# Side-chain substitutions in a minibinder against a Kwoniella protein

The target was a ubiquitin-like domain-containing protein from Kwoniella.

Target sequence: MSGCVDGPTFVEQVRLIFVDKTQNPTHKVWEGCISAYGQLSGIFQRWVDENHPGSPVGQYSFTLDSLQGQPLSGDETCKELDVHSGRKIFAIVWLG

Starting binder sequence: QQQQNAFQWEALSPRSRRRIRRNMRDMRREGRQYVRRVRRRSGGSPEAIRRARREVRRQLDNALLAFILAFLEQEQQQQQ

Predicted structure:
Amino acid sequence: MSGCVDGPTFVEQVRLIFVDKTQNPTHKVWEGCISAYGQLSGIFQRWVDENHPGSPVGQYSFTLDSLQGQPLSGDETCKELDVHSGRKIFAIVWLG
Amino acid sequence: QQQQNAFQWEALSPRSRRRIRRNMRDMRREGRQYVRRVRRRSGGSPEAIRRARREVRRQLDNALLAFILAFLEQEQQQQQ
């Protein structure tokens, strides 16, 4: 993971671990970084671009820490959620 | 550009303006902490301190604009 440049360099950069639960039995893990003040939609988009290129980010649902964790719309920031490096984001296919 | 930024600020919802203000307040505090670290590491070098302050200011200005644009885009998408 080469540096997070999303926002000022003197603020906390949060490393998030994405656990891909969109296809059984695949459990790909991806790490990304985002400024503590960046909206999560930005890192969701990067995850899609790298792991499911061509797919719209809206096909996925994201939760914090576990499949049954807090749903994340993407409007949130790590600062607002008090989320620090090492936390996990679980990604599944949106099942309306 | 400064006038367009003022117009974009006024177009934001009060909630988005409050979020941006809080973010900027907190980041200014973190910027001050960074400059204090530079002062310690440089032995109080006036040149190092001035450079650090300029860089913090530049990054804060860029962050404010980025917040305004990002929140405006999100508000437009939520209205559709």

All structures and changes in binding described here were predicted by a computer model, and none was measured in the lab.

## Round 1

With F to Y at position 67, in helix 3, the binder scored above the starting design. F67 had rested against target Y37, whereas the tyrosine hydrogen-bonded to that residue's backbone and touched target Q39. The added hydroxyl probably gave the ring a polar anchor. Elsewhere, binder N23 moved from target Y37 to E80, and binder R15 lost its salt bridge to target D75. This variant became the parent, the design on which further substitutions were made.

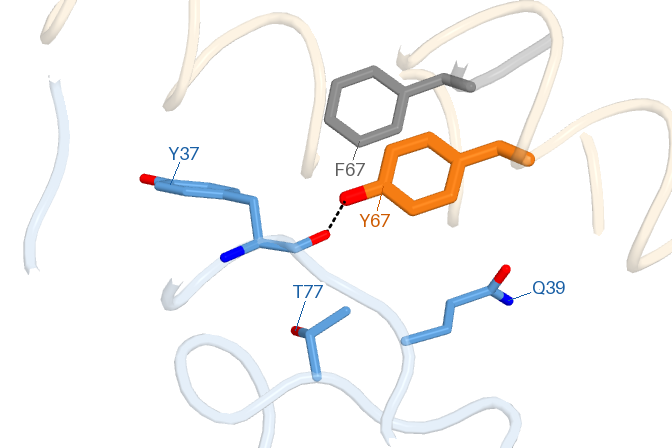
F to Y at position 67 near target Y37, Q39 and T77, with the old side chain in gray, the new one in orange and target residues in blue. Dashes in these pictures mark polar contacts in a single prediction; the text counts only contacts that most of the models share.

## Round 2

Changing Q to L at position 59, in helix 3, made the design far less likely to bind, by the model. Q59 had touched target P8 and F10 and hydrogen-bonded to T9, including its backbone. Leucine is similar in size but its side chain cannot form those bonds, which may be why the model could no longer place the binder reliably. The parent was kept.

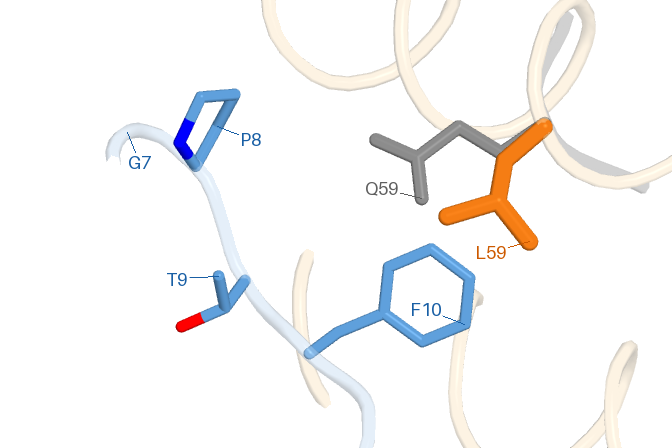
Q to L at position 59, beside target P8, T9 and F10.

## Round 3

Q to L at position 59, paired with F to Y at position 71, scored far below the parent. Again no dependable binding arrangement emerged. Binder F71 had lain against target D75, but because leucine at 59 had been so damaging alone, the tyrosine's own effect could not be read. Neither substitution was retained.

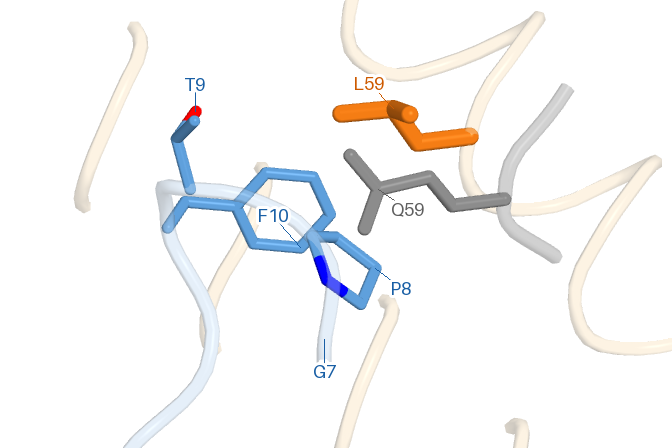
Q to L at position 59, with target residues G7 to F10.

## Round 4

Q to T at position 74, late in helix 3, left the design level with the parent in silico. The glutamine had touched and hydrogen-bonded to target D75, while the shorter threonine made no lasting contact. That bond therefore seemed dispensable. With nothing gained, Q74 stayed.

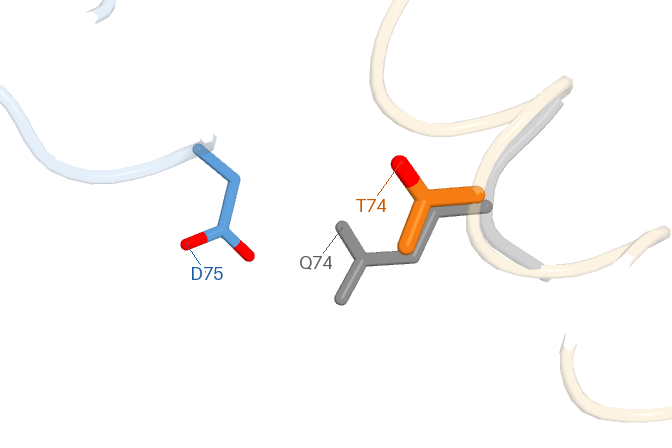
Q to T at position 74, near target D75.

## Round 5

Two helix 2 substitutions, E to D at position 30 and Y to G at position 34, together underperformed the parent by a wide margin in silico. Binder E30 had spanned target F10, V11 and Y37. Aspartate kept the contact and hydrogen bond with Y37 and gained a salt bridge to target K79, but left F10 and V11. Glycine hardly reached F10, which Y34 had covered, and binder Q59 lost its bond to the target T9 backbone. Uncovering F10 plausibly hurt, as might glycine's tendency to loosen helices. Both substitutions were dropped.

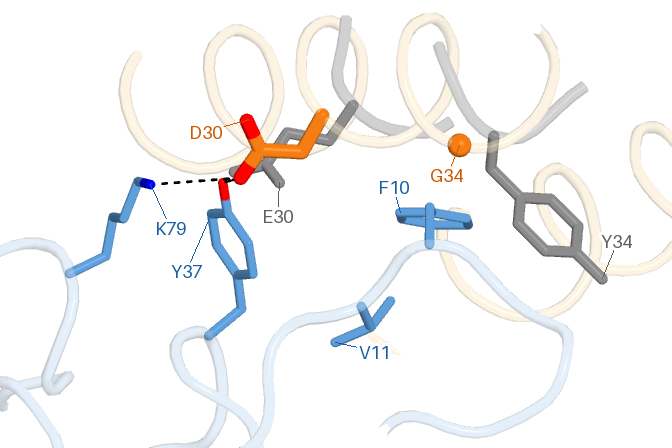
E to D at position 30 and Y to G at position 34, with target F10, V11, Y37 and K79.

## Round 6

The design carrying S to N at position 16 and M to L at position 27, both in helix 2, was more likely to bind than the parent, by the model. Position 16 had no persistent target contact before or after. L27 met the same target residues as methionine had, P8, F10 and Y37, while binder A63 replaced Q59 against P8. The less flexible leucine may have suited this hydrophobic patch, but the contacts did not clearly explain the gain or assign it to either substitution. Both entered the new parent.

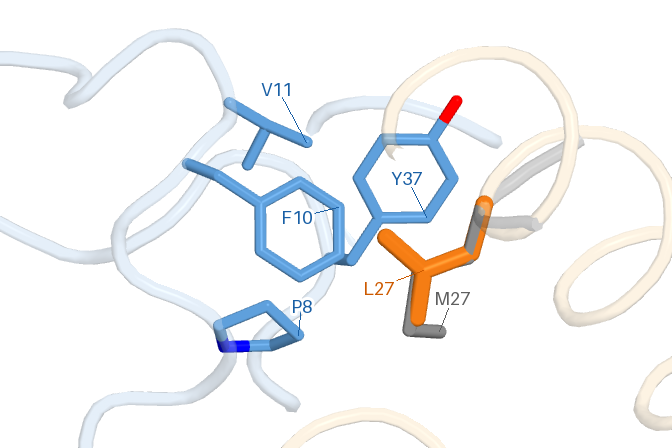
M to L at position 27, among target P8, F10, V11 and Y37.

## Round 7

On its own, E to D at position 30 scored below the parent and was set aside. Glutamate had lain along target F10, V11 and Y37. Aspartate, one carbon shorter, touched V11 and hydrogen-bonded to Y37 but missed F10. Since the charge was unchanged, reach probably mattered. The milder loss than in round 5 hinted that glycine had contributed there, although the parents differed.

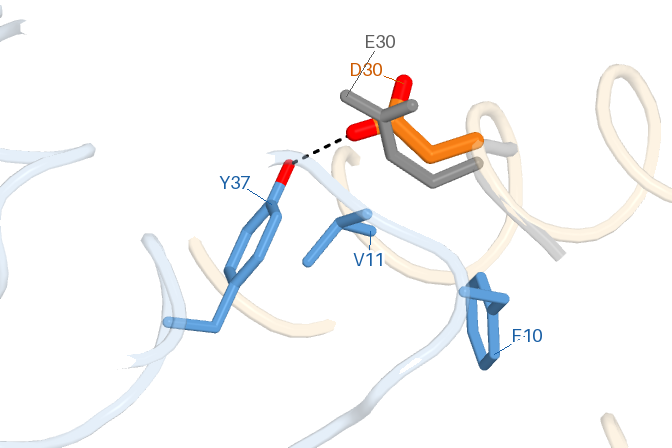
E to D at position 30, facing target F10, V11 and Y37.

## Round 8

E to I at position 30 badly underperformed the parent in silico. Isoleucine touched the same three target residues as glutamate, F10, V11 and Y37, but binder L27 lost target F10 and binder Q74 lost its bond to target D75. These changes only partly explained so large a drop. With round 7, the result suggested a preference for a long, unbranched chain with a polar tip. E30 remained.

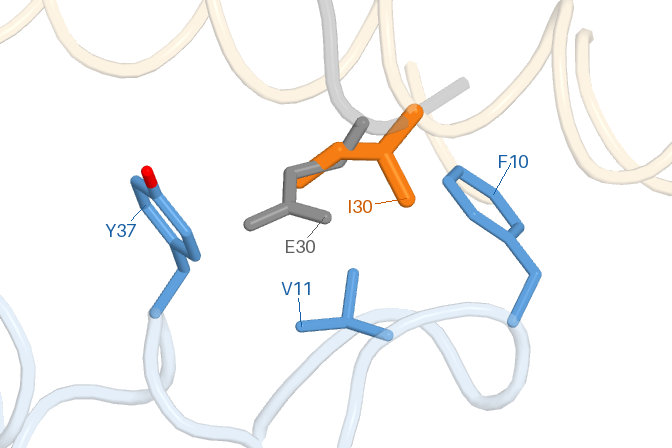
E to I at position 30, against target F10, V11 and Y37.

## Round 9

Combining N to L at position 23 with A to V at position 63 gave a design that outperformed the parent in silico. In helix 2, N23 had touched and hydrogen-bonded to target E80. Leucine gave up that bond but lay against target Y37, K79 and E80, and nearby binder D26 gained a salt bridge to K79. Charged side chains have hydrocarbon stems, which can make good partners for leucine. In helix 3, valine kept alanine's contact with target P8, perhaps filling the space more fully. Either substitution could have helped, and both were carried forward.

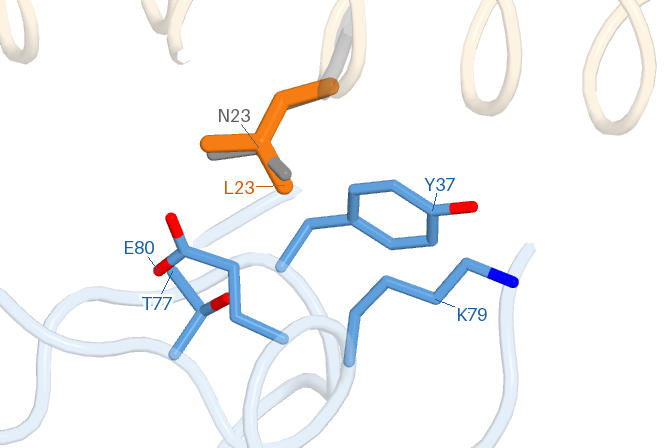
N to L at position 23, with target Y37, T77, K79 and E80.

## Round 10

R to N at position 37 of the binder, in helix 2, scored about even with the parent. The arginine had only grazed target F10, and asparagine made no consistent contact, so there was apparently little to lose. The parent was unchanged.

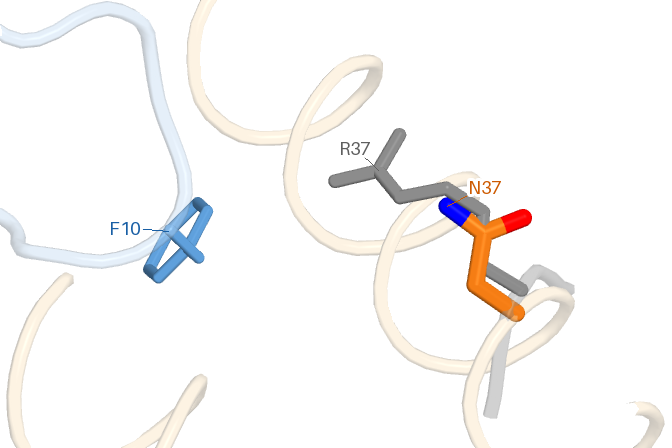
R to N at binder position 37, near target F10.

## Round 11

By the model, Y to H at position 67 left the binder less likely to bind. Histidine still touched target Q39 but lacked tyrosine's hydrogen bond to the target Y37 backbone, and binder L23 lost contact with target E80. The smaller ring presumably could not place a polar atom far enough out, which agreed with round 1. Y67 was kept.

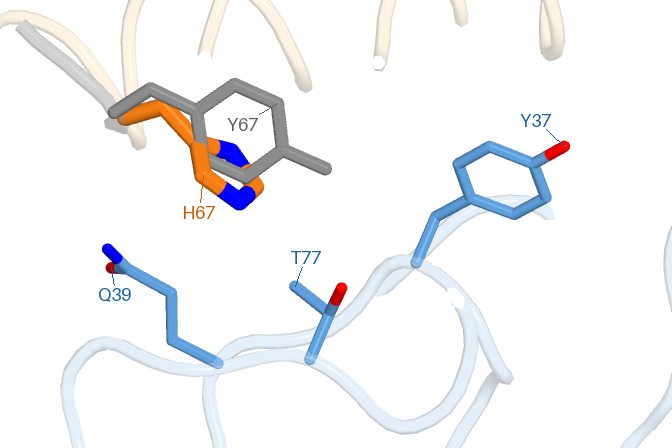
Y to H at position 67, beside target Y37, Q39 and T77.

## Round 12

Q to V at position 59 scored well below the parent and was discarded. Valine touched target P8 and F10 but could not reproduce glutamine's hydrogen bonds to T9. Binder E55 picked up a bond to the T9 backbone, yet binder L27 lost target P8, E30 lost F10, and D26 lost its salt bridge to K79. As with leucine, a hydrophobic side chain seemed a poor replacement for an amide that may hold this target loop in register.

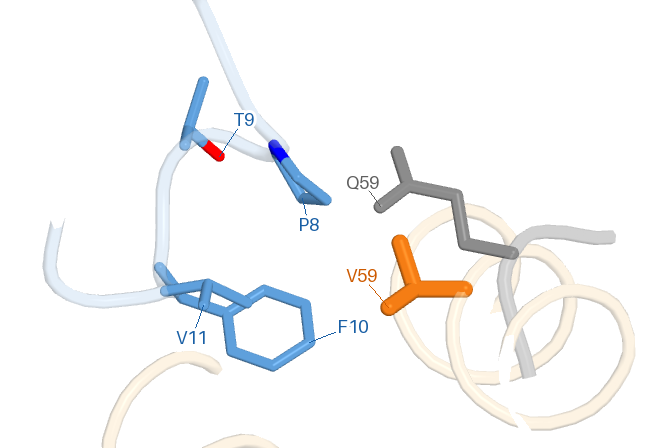
Q to V at position 59, with target P8, T9, F10 and V11.

## Round 13

L to W at position 27, together with Q to K at position 59, underperformed heavily in silico. The binder settled in a different pose. W27 met target K79 instead of P8, F10 and Y37, and K59 met target V5 instead of T9 and F10. Tryptophan may have been too bulky, and lysine cannot both donate and accept hydrogen bonds as glutamine does. Their effects could not be separated, and neither was kept.

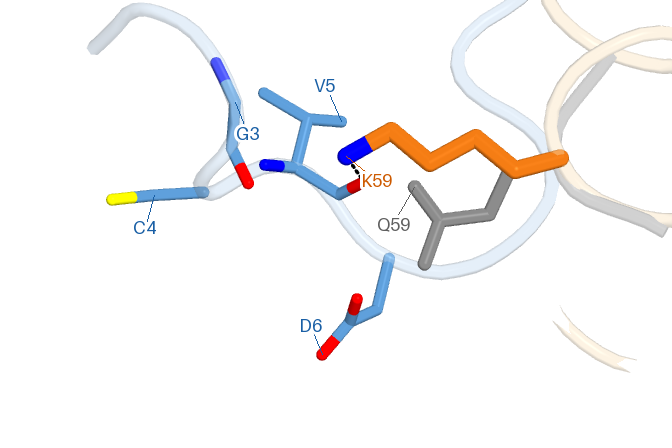
Q to K at position 59 near target G3, C4, V5 and D6, with the old binder laid onto the new pose.

## Round 14

With L to V at position 23 and Q to D at position 74, the model rated binding much less likely. The shorter valine kept target Y37 and E80 but lost K79, and binder D26 lost its salt bridge to that lysine. D74 replaced a hydrogen bond to target D75 with a nearby like charge. Losing that bond had cost little in round 4, so repulsion, the smaller side chain at 23, or both were likelier causes. The parent stood.

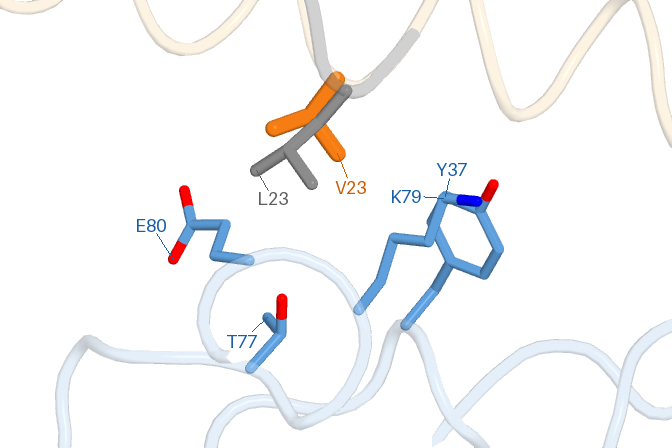
L to V at position 23, near target Y37, T77, K79 and E80.

## Round 15

The pairing of R to M at position 19 and A to E at position 66 scored far below the parent and went no further. In helix 2, R19 had formed salt bridges with target D75 and E80 and a hydrogen bond to the D75 backbone. Uncharged methionine merely brushed E80, and binder L23 and D26 both lost target K79. Position 66 only skimmed target Q39 with either side chain. Losing arginine's network was the more plausible cause, though it was not tested alone.

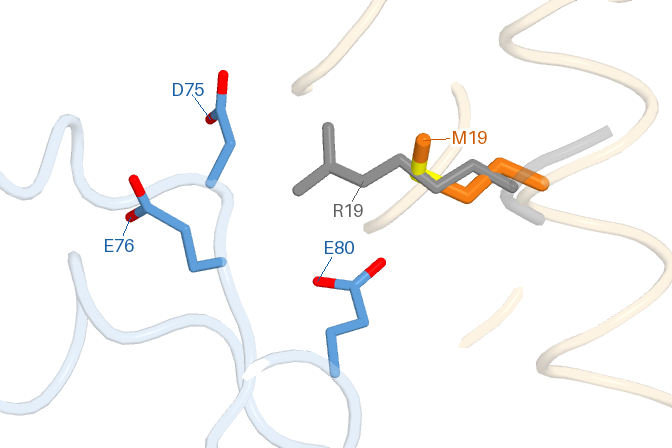
R to M at position 19, facing target D75, E76 and E80.

## Round 16

In silico, V to W at position 56 plus Y to I at position 67 greatly underperformed the parent. Tryptophan touched target F10, as valine had. Isoleucine touched target Y37 but gave up the backbone hydrogen bond and the contact with Q39. Binder L27 lost target P8, while binder E30 left F10 and came near the like-charged target E12. Crowding at 56 and the missing hydroxyl at 67 could each have contributed. Both substitutions were rejected.

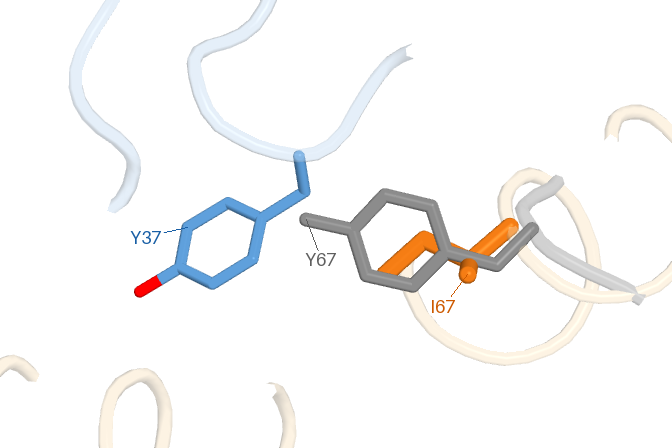
Y to I at position 67 beside target Y37, with the old binder laid onto the new pose.

## Round 17

R to Y at binder position 37, with Q to E at position 74, made binding far less likely, by the model. The pose shifted, carrying position 37 from the edge of target F10 to the target's Y37 and K79. E74 had no stable contact, and binder R19 lost its bonds to target D75 and E80. New interactions, including a salt bridge from binder R40 to target E80, did not compensate. The tyrosine may have favored a competing arrangement, or the glutamate may have been repelled by D75. The parent was retained.

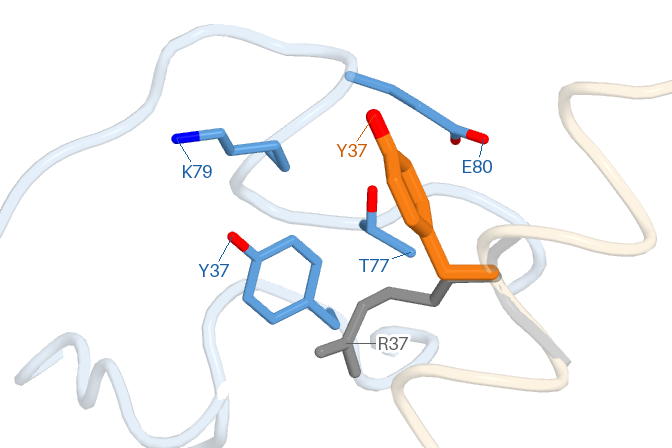
R to Y at binder position 37 near target Y37, T77, K79 and E80, with the old binder laid onto the new pose.

## Round 18

L to K at position 23 and Y to R at position 67 together scored far below the parent. The model found no trustworthy placement, so there were no new contacts to interpret. The pair removed both the leucine lying against target Y37, K79 and E80 and the tyrosine bonded to the target Y37 backbone. Lysine may also have been repelled by K79. Neither substitution was adopted.

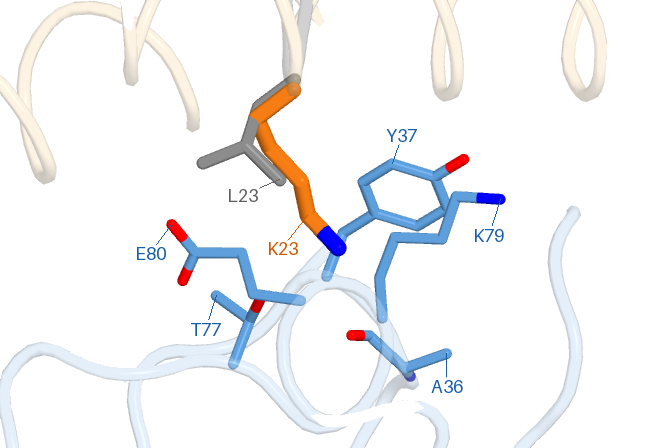
L to K at position 23 near target Y37, K79 and E80, with the variant laid onto the earlier design's pose.

## The final design

The best design came from round 9. It scored far above the start and had a confidently predicted interface. It carried S to N at position 16, N to L at position 23, M to L at position 27, A to V at position 63 and F to Y at position 67.

Final binder sequence: QQQQNAFQWEALSPRNRRRIRRLMRDLRREGRQYVRRVRRRSGGSPEAIRRARREVRRQLDNVLLAYILAFLEQEQQQQQ

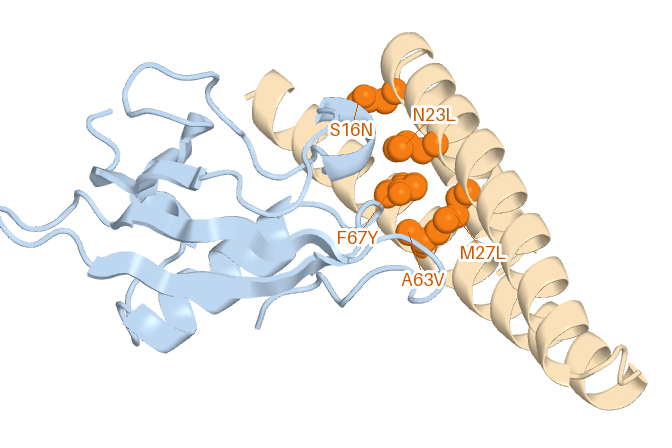
The final complex, with the target in pale blue, the binder in pale orange and the side chains that differ from the start as orange spheres.

## What the predictions favored against this target

The predictions favored covering target P8, F10 and Y37 with moderately sized hydrophobic side chains, namely binder L23, L27, V56 and V63, alongside Y34 and the long stem of E30. Around that patch they favored well-placed polar groups. The clearest cases, each tested by single substitutions, were glutamine at 59 for target T9 and tyrosine at 67 for the target Y37 backbone. The best design also paired binder R19 with target D75 and E80, and binder D26 with target K79. Binder positions 37 and 74 tolerated small neutral polar residues.

The model disfavored leucine or valine at 59, aspartate or isoleucine at 30, and histidine at 67. Substitutions tested only in pairs gave weaker grounds for avoiding tryptophan at 27 or 56, valine or lysine at 23, glycine at 34, tyrosine at 37, an acid at 74, and the loss of arginine at 19.